The target is the molecular chaperone GrpE, a heat shock protein from Nonomuraea.

Target sequence: MSEELSEKLDVLTDLFKRRLSDDLDKRKLLEEQARRIQQAEGALFRDLQLPLVLGVAAVIDRIDRHEGEEREFALAIRDELLELLAVNGIREVPTDTGFDRATHEAAAARAEEGSEPGTVLEVWNRGYARHGWVFRPARVVVAL

Starting binder sequence: QSLPSPEEVRRFADRNLEVLVAIAEKKGKSPAEIEEIIEAALAENPDSEVAQRLLREYRRRRRQ

The two are predicted to dock like this:
């Protein structure tokens, strides 16, 4: 009776160890497939959509610099383009919380009395990100 | 308009680090605090010669 119970416990222990090993293998496979899917999604965005998105961003940049007639109409078109980007998961990089080395490009820096060091003084170009990937940083002038 | 090359991205990151360090100095941060900023940037880009140079400079200042 004691030997028989011991043998049954050994069998159960082996079955649990095999199940745990199988579960770990499944998790590793799922992690690898998720990584491959993310890589494929990123590659598809980069290859198929990004050139168009950068073209739209260039049009928005041109409207942002516009000073002439029909400025209010041009700004309305810009806002529609920004919304089109937003509904497609492309968000502007914030520039109102100070210089951020991860999402901004410090295109220039200058001393500015009355401004705290690290304040964004000017935005030369908007930055954009998709799914946490900043594919174009905001180009900014930073106070020193 | 195209994506920046990996080299251009590294150059932007290096310039950003120099500006961030300059901001920290203007705010009166200690050499040890500035070292922490540089170390974080180096962890993200271990091959940055700019980050390595800045780290050596601020470690030297801390010893003095």
């Amino acid at each position: 009776m004691s030997e028989e119970l011991s043998e049954k416990l050994d069998v159960l222990t082996d079955l649990f160890k095999r199940r745990l090993s199988d579960d770990l293998d499944k998790r590793k496979l799922l992690e690898e497939q998720a990584r491959r899917i993310q890589q494929a999604e990123g590659a598809l965005f980069r290859d198929l959509q990004l050139p168009l998105v950068l073209g739209v961003a260039a049009v928005i940049d041109r409207i942002d610099r516009h000073e002439g007639e029909e400025r209010e109409f041009a700004l309305a078109i810009r806002d529609e383009l920004l919304e089109l980007l937003a509904v497609n998961g492309i968000r502007e990089v914030p520039t109102d919380t100070g210089f951020d080395r991860a999402t901004h490009e410090a295109a220039a820096a200058r001393a500015e009395e009355g401004s705290e060091p690290g304040t964004v003084l000017e935005v030369w170009n908007r930055g954009y990100a998709r799914h946490g990937w900043v594919f174009r940083p905001a180009r900014v002038v930073v106070a020193l | 308009q195209s994506l920046p090359s990996p080299e251009e991205v590294r150059r932007f990151a290096d310039r950003n680090l120099e500006v961030l360090v300059a901001i920290a100095e203007k705010k009166g941060k200690s050499p040890a605090e500035i070292e922490e900023i540089i170390e974080a940037a180096l962890a993200e880009n271990p091959d940055s010669e700019v980050a390595q140079r800045l780290l050596r400079e601020y470690r030297r200042r801390r010893r003095q």

All structures and outcomes here are computed predictions, and none has been checked by experiment.

## Mutant 1: Ala41 to Asp

Problem: Is swapping Ala41 to Asp, in the binder's second helix, likely to strengthen predicted binding?

Solution: Yes, likely, and this mutant becomes the running best. Ala41 only grazes the target's Arg101, whereas Asp41 forms a salt bridge with it. Pairing a negative carboxylate with the positive arginine probably accounts for the gain.

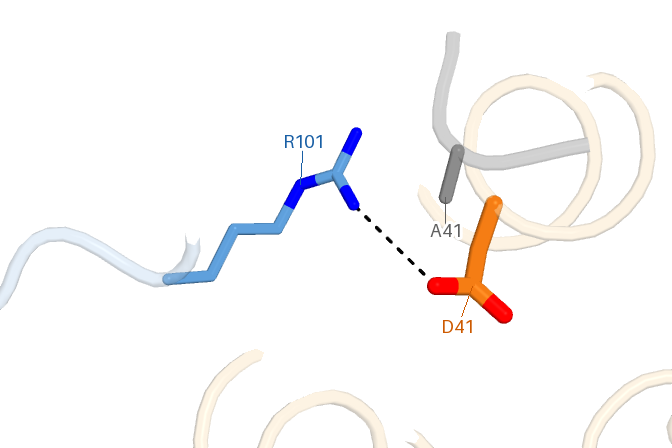
Ala41 to Asp beside the target's Arg101, with the old side chain gray, the new one orange and the target blue. Dashes in these pictures mark polar contacts in a single prediction; the description keeps to bonds found in a majority of the models.

## Mutant 2: Lys26 to Arg

Problem: Compare Lys26 to Arg, in the binder's first helix, with the running best: which is predicted to bind more tightly?

Solution: Neither; they look equivalent, so Lys26 stays. Both side chains rest against the target's Pro117 and Leu144, and one long, positive residue seems able to stand in for the other.

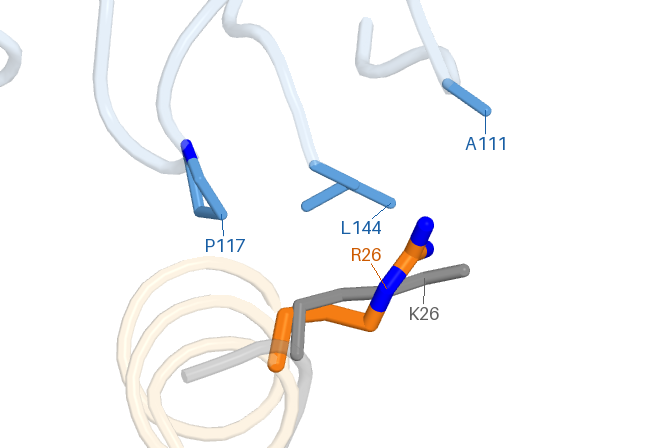
Lys26 to Arg, with the target's Ala111, Pro117 and Leu144.

## Mutant 3: Ile23 to Leu

Problem: With Ile23 swapped to Leu in its first helix, does the binder retain less predicted affinity than the running best?

Solution: Yes, far less, and Ile23 stays. Isoleucine lies against the target's Phe99, Pro117, Gly118 and Val142. Leucine keeps Pro117 and Gly118 but trades Phe99 and Val142 for Leu144. Its different branching may cost useful hydrophobic packing in this design.

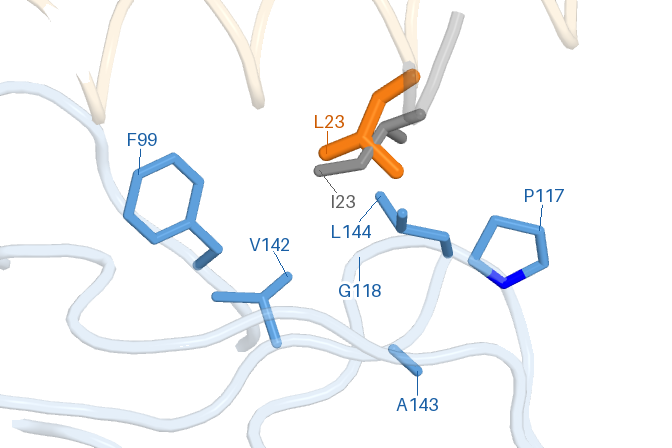
Ile23 to Leu among the target's Phe99, Pro117, Gly118, Val142 and Leu144.

## Mutant 4: Phe12 to Ile

Problem: Is swapping Phe12 to Ile, in the binder's first helix, expected to strengthen binding?

Solution: Yes, by a large margin, and Ile12 joins Asp41 in the running best. Both old and new side chains pack against the target's Glu105, while the binder's Leu3 gains contact with the target's Phe135. The smaller side chain may let the binder settle better, though the local contacts alone do not explain the gain.

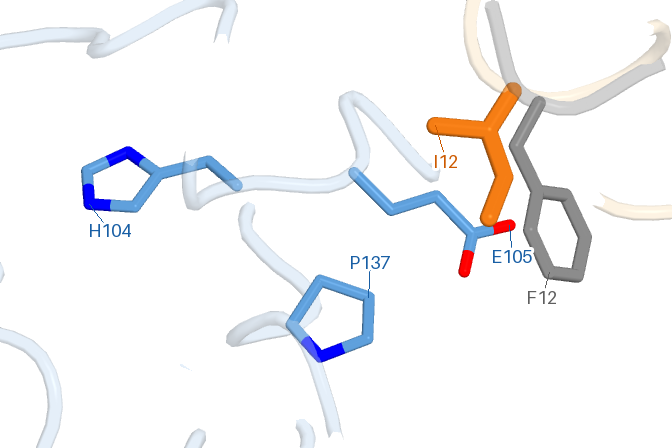
Phe12 to Ile near the target's His104, Glu105 and Pro137.

## Mutant 5: Lys26 to Phe

Problem: Which is modelled to bind more tightly, the running best or a binder with Lys26 swapped to Phe?

Solution: The running best, which keeps Lys26. Phenylalanine still meets the target's Pro117 and Leu144, but lysine's hydrogen bond to the Leu144 backbone disappears, plausibly because the ring has no donor. The binder's Leu3 and Val19 also lose the target's Phe135 and Phe99, respectively.

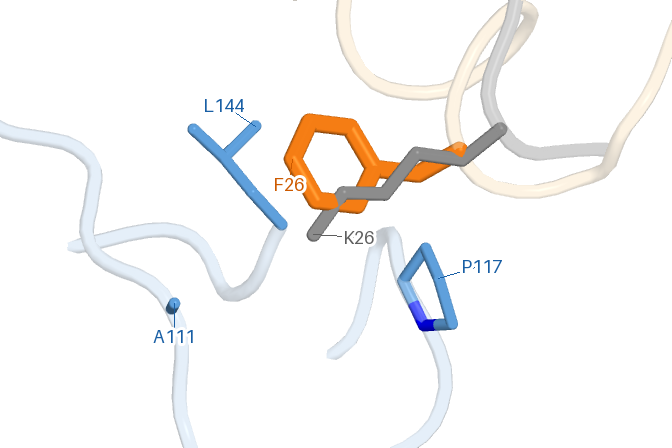
Lys26 to Phe beside the target's Ala111, Pro117 and Leu144.

## Mutant 6: Leu20 to Ile

Problem: Does swapping Leu20 to Ile, in the binder's first helix, leave less computed affinity than the running best has?

Solution: Yes, much less, so Leu20 remains. Either residue packs against the target's Arg101, leaving the drop unexplained by contacts. Isoleucine branches closer to the backbone and may fit this helical position less well.

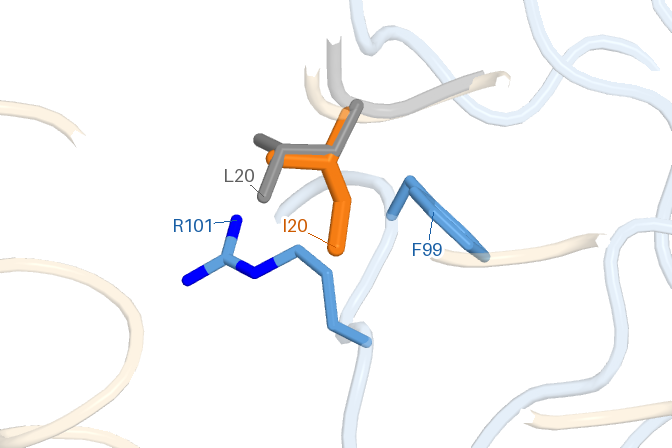
Leu20 to Ile, with the target's Phe99 and Arg101.

## Mutant 7: Ile23 to Leu with Ile12 present

Problem: Now that the binder carries Ile12, is Ile23 to Leu likely to strengthen predicted binding?

Solution: No, it is probably neutral, and Ile23 stays. Leucine keeps the target's Pro117 and Gly118 and adds Leu144. The binder's Ala51 gains the target's Ala102, while binder Lys27 loses target Pro117. In this running best, Ile23 already lacks its contacts with the target's Phe99 and Val142, which may be why the same swap is no longer costly.

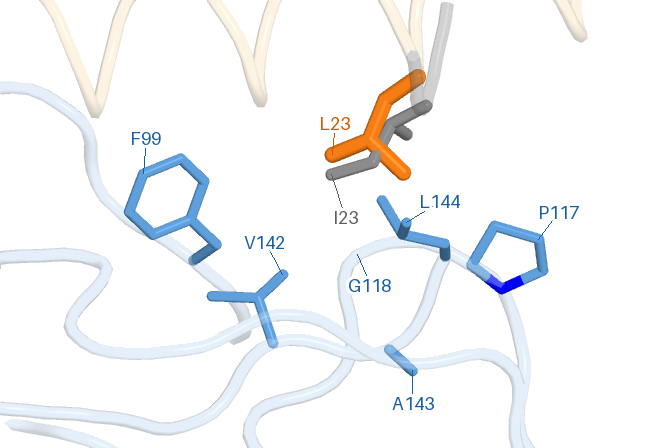
Ile23 to Leu near the target's Phe99, Pro117, Gly118, Val142 and Leu144.

## Mutant 8: Asn16 to Asp

Problem: Compare Asn16 to Asp, in the binder's first helix, with the running best: which is expected to bind more tightly?

Solution: The running best, by far, so the swap is dropped. Asn16 lies against the target's Phe99 and hydrogen-bonds to the backbone of Arg101, His104 and Ala106. Aspartate packs against Phe99 and Arg101 but keeps only the bond to Ala106. Although similar in shape, it lacks the amide's hydrogen-bond donor, which this site probably needs.

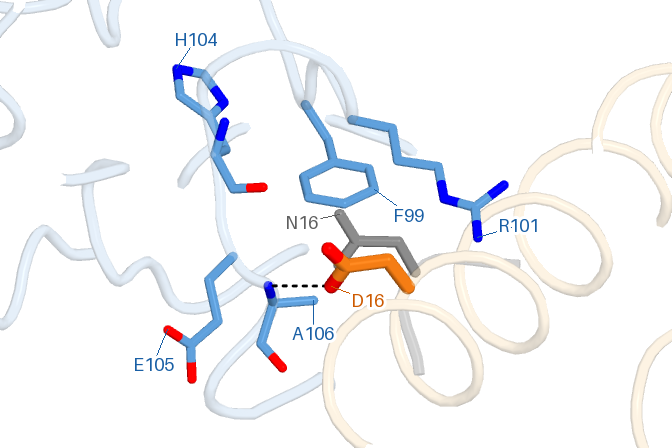
Asn16 to Asp among the target's Phe99, Arg101, His104 and Ala106.

## Mutant 9: Ile37 to Lys

Problem: With Ile37 swapped to Lys in its second helix, does the binder retain less predicted affinity than the running best?

Solution: Yes, far less, and Ile37 is kept. Isoleucine just brushes the target's Arg101, and lysine makes no lasting contact. So small a change hardly explains the result. The added positive charge might repel Arg101 or disturb the binder's own packing.

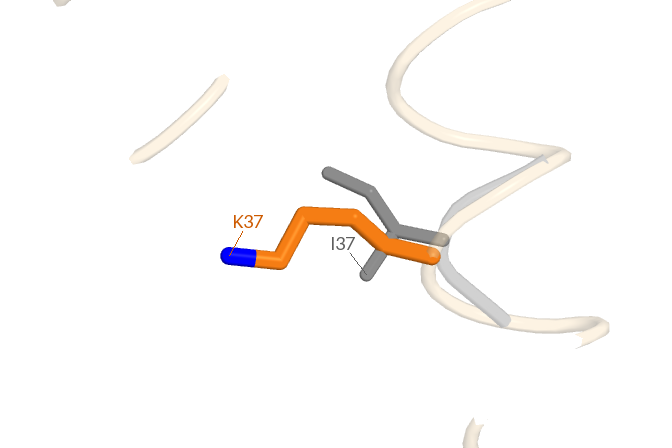
Ile37 to Lys, with the old binder laid onto the new pose and no target residue near enough to draw.

## Mutant 10: Ala22 to Gly

Problem: Is swapping Ala22 to Gly, in the binder's first helix, predicted to strengthen binding?

Solution: No, it is probably neutral, and the running best stands. Alanine has only a glancing contact with the target's Leu144, and glycine has none that persists. The methyl group apparently adds little to the interface.

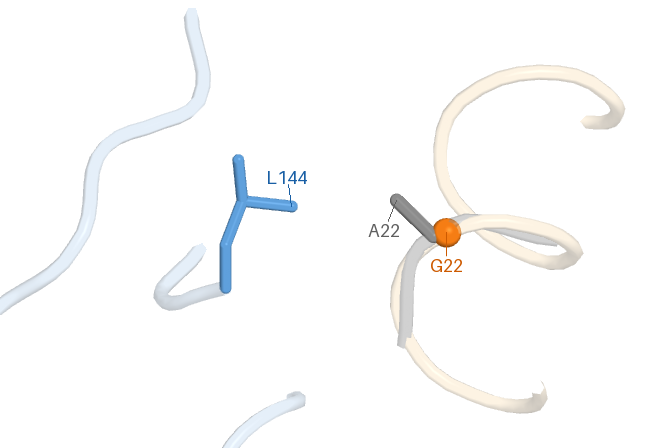
Ala22 to Gly beside the target's Leu144.

## Mutant 11: Asn16 to Gly

Problem: Which is predicted to bind more tightly, a binder with Asn16 swapped to Gly or the running best?

Solution: The running best, by a wide margin, so Asn16 stays. The mutant cannot be placed reliably on the target, so its contacts are unknown. Removing the side chain presumably forfeits both the packing against the target's Phe99 and the hydrogen bonds to its backbone.

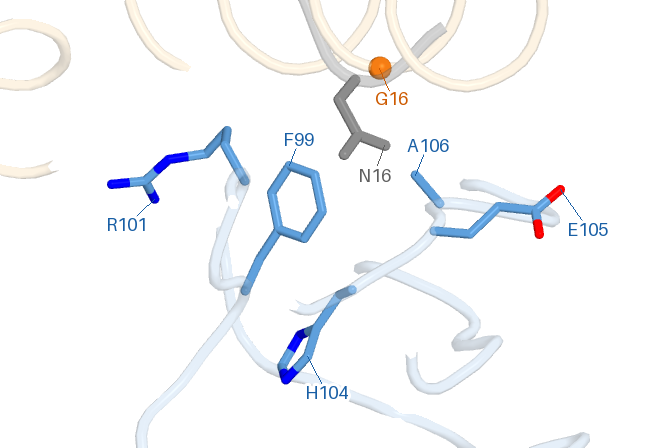
Asn16 to Gly laid onto the earlier pose, with the target's Phe99, Arg101, His104 and Ala106.

## Mutant 12: Ile12 to Lys

Problem: Does swapping the binder's Ile12 to Lys leave less modelled affinity than the running best has?

Solution: Yes, it leaves less, and Ile12 remains. Lysine still packs against the target's Glu105 and even adds a salt bridge to it. Binder Leu20 gains target Phe99, but binder Leu3 loses target Phe135. The charge pair apparently cannot replace the fit of a compact hydrophobic residue.

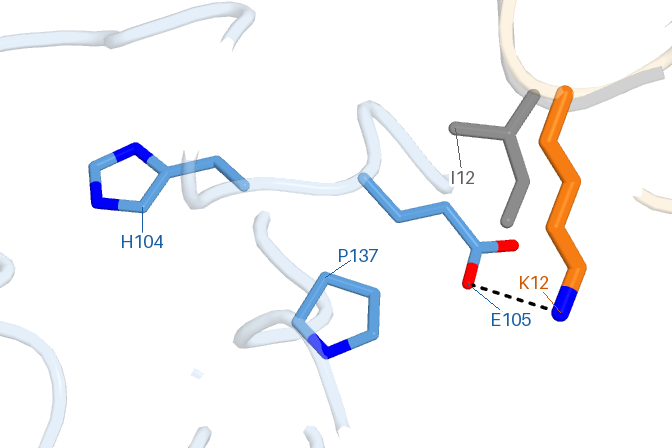
Ile12 to Lys near the target's His104, Glu105 and Pro137.

## Mutant 13: Asn16 to Glu

Problem: Is swapping the binder's Asn16 to Glu likely to strengthen computed binding?

Solution: No, it probably weakens it greatly, and the running best stands. Glutamate forms a salt bridge with the target's Arg101, but of the backbone hydrogen bonds only that to Ala106 survives. The binder shifts, and its Leu3, Val19 and Leu20 lose the target's Phe135, Ala106 and Arg101, respectively. A longer side chain without a donor seems to suit this site poorly.

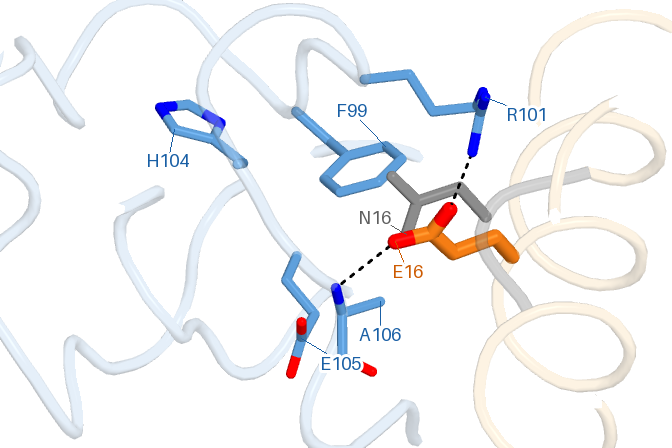
Asn16 to Glu among the target's Phe99, Arg101, His104 and Ala106.

## Mutant 14: Leu54 to His

Problem: Compare Leu54 to His, in the binder's third helix, with the running best: which is predicted to bind more tightly?

Solution: The running best, so Leu54 is kept. Leucine rests against the target's Arg101, whereas the more polar histidine finds no stable contact. That loss may outweigh gains elsewhere, including a salt bridge from binder Arg15 to target Glu105.

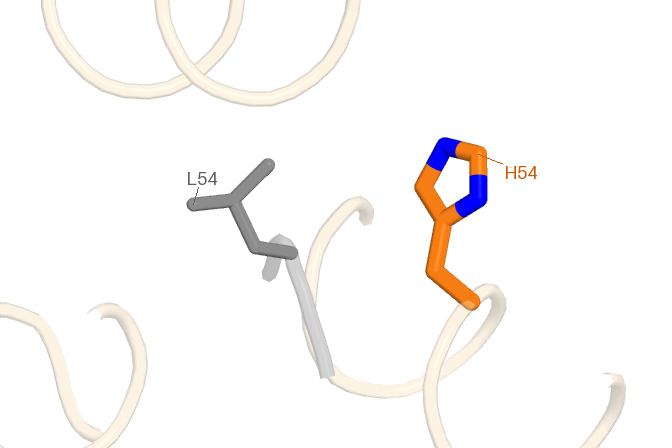
Leu54 to His, with the old binder overlaid on the new pose and no target residue within drawing range.

## Mutant 15: Asn16 to Met

Problem: With Asn16 swapped to Met, does the binder retain less expected affinity than the running best?

Solution: Yes, far less, and Asn16 stays. No dependable bound arrangement emerges, so contacts cannot be compared. The largely nonpolar methionine is unlikely to reproduce asparagine's hydrogen bonds to the target's backbone.

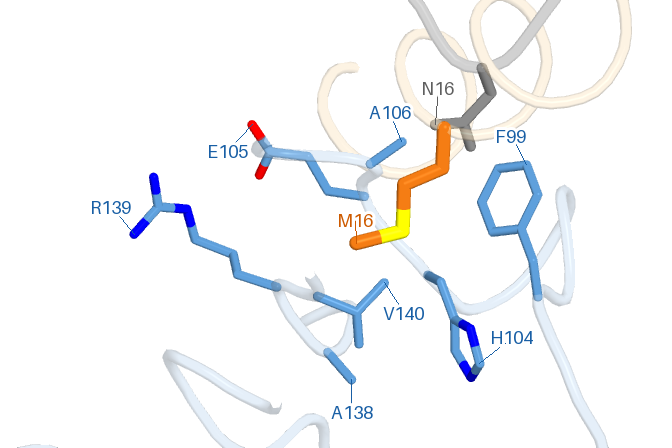
Asn16 to Met laid onto the earlier pose, near the target's Phe99, His104, Ala106 and Val140.

## Mutant 16: Ser48 to Val

Problem: Is swapping Ser48 to Val, in a binder loop, expected to strengthen binding?

Solution: No, it is predicted to weaken it, so the running best keeps Ser48. Serine skims the target's Ala102, while valine holds no contact. Binder Gln1 gains target Leu54, and binder Leu3 loses target Phe135. These changes give no clear cause, though the loop may prefer a small polar residue.

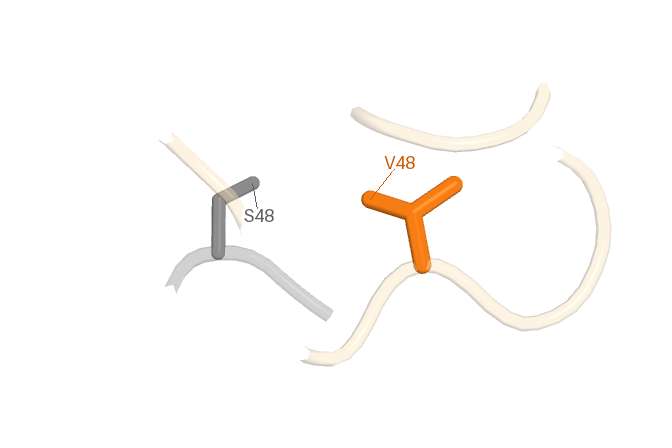
Ser48 to Val, with the old binder laid onto the new pose and no target residue close enough to show.

## Mutant 17: Ile37 to Phe

Problem: Which is modelled to bind more tightly, the running best or a binder with Ile37 swapped to Phe?

Solution: The running best, which keeps Ile37. Both residues scarcely reach the target's Arg101, and binder Leu20 gains target Phe99, so contacts do not explain the decline. With lysine also disfavored, isoleucine may matter mainly for the binder's own fold.

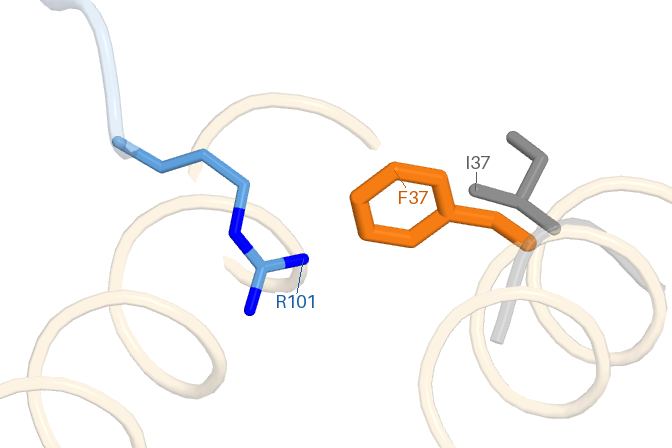
Ile37 to Phe near the target's Arg101, with the old binder laid onto the new pose.

## Mutant 18: Ala51 to Phe

Problem: Does swapping Ala51 to Phe, in the binder's third helix, leave less predicted affinity than the running best has?

Solution: Yes, it leaves less, and Ala51 stays. Alanine lightly touches the target's Ala102, but phenylalanine makes no consistent contact. Binder Leu3 loses target Phe135, while binder Gln1 and Arg15 gain target Leu54 and Glu105, respectively. The bulky ring may disturb how the helices sit.

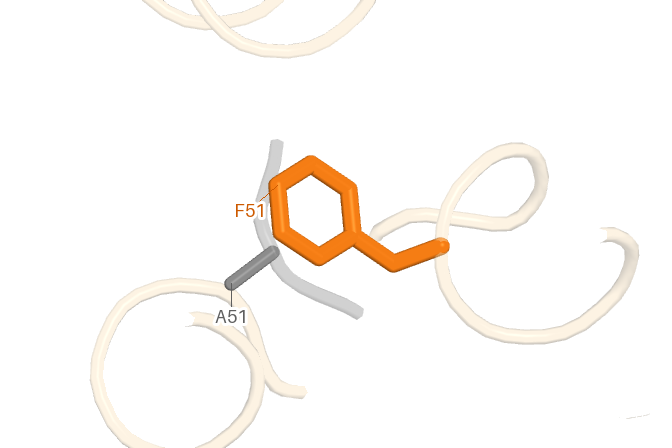
Ala51 to Phe, with the old binder overlaid on the new pose and no target residue near enough to draw.

## What the predictions favor

The best design overall is mutant 4, carrying Ala41 to Asp and Phe12 to Ile. It is predicted to bind far better than the start, with a confidently modelled interface.

Final binder sequence: QSLPSPEEVRRIADRNLEVLVAIAEKKGKSPAEIEEIIEADLAENPDSEVAQRLLREYRRRRRQ

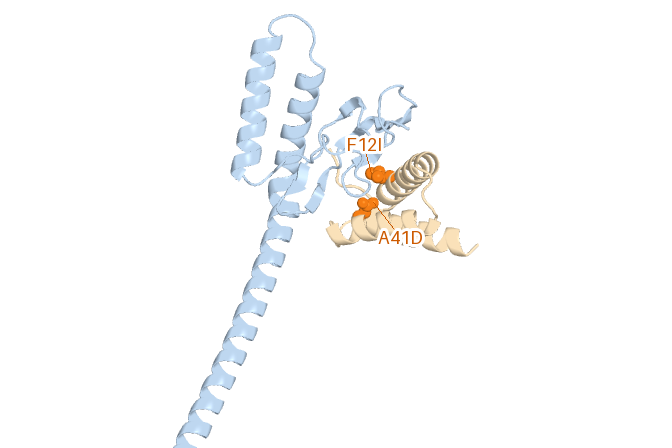
The final complex, with the target pale blue, the binder pale orange and the swapped side chains, Ile12 and Asp41, as orange spheres.

The binder's first helix carries most of the modelled interface. The predictions strongly favor Asn16, whose amide suits the target's backbone at Arg101, His104 and Ala106. Around it they favor hydrophobic residues of particular shapes: Ile12 against target Glu105, and Leu20 against target Arg101. Binder Ile23 meets target Pro117 and Gly118, and leucine matches it only with Ile12 present. Position 26 suits a long, positive lysine or arginine beside target Pro117 and Leu144. The binder's Leu3 and Val19 add hydrophobic contacts, though neither is tested by a swap.

From the other helices, the predictions favor an acidic Asp41 and a nonpolar Leu54, both engaging the target's Arg101. They argue against replacing the binder's Asn16, against lysine or phenylalanine at positions 12 and 37, against phenylalanine at 26, and against added bulk at 48 and 51. They favor a new salt bridge where it leaves the existing packing and backbone hydrogen bonds intact.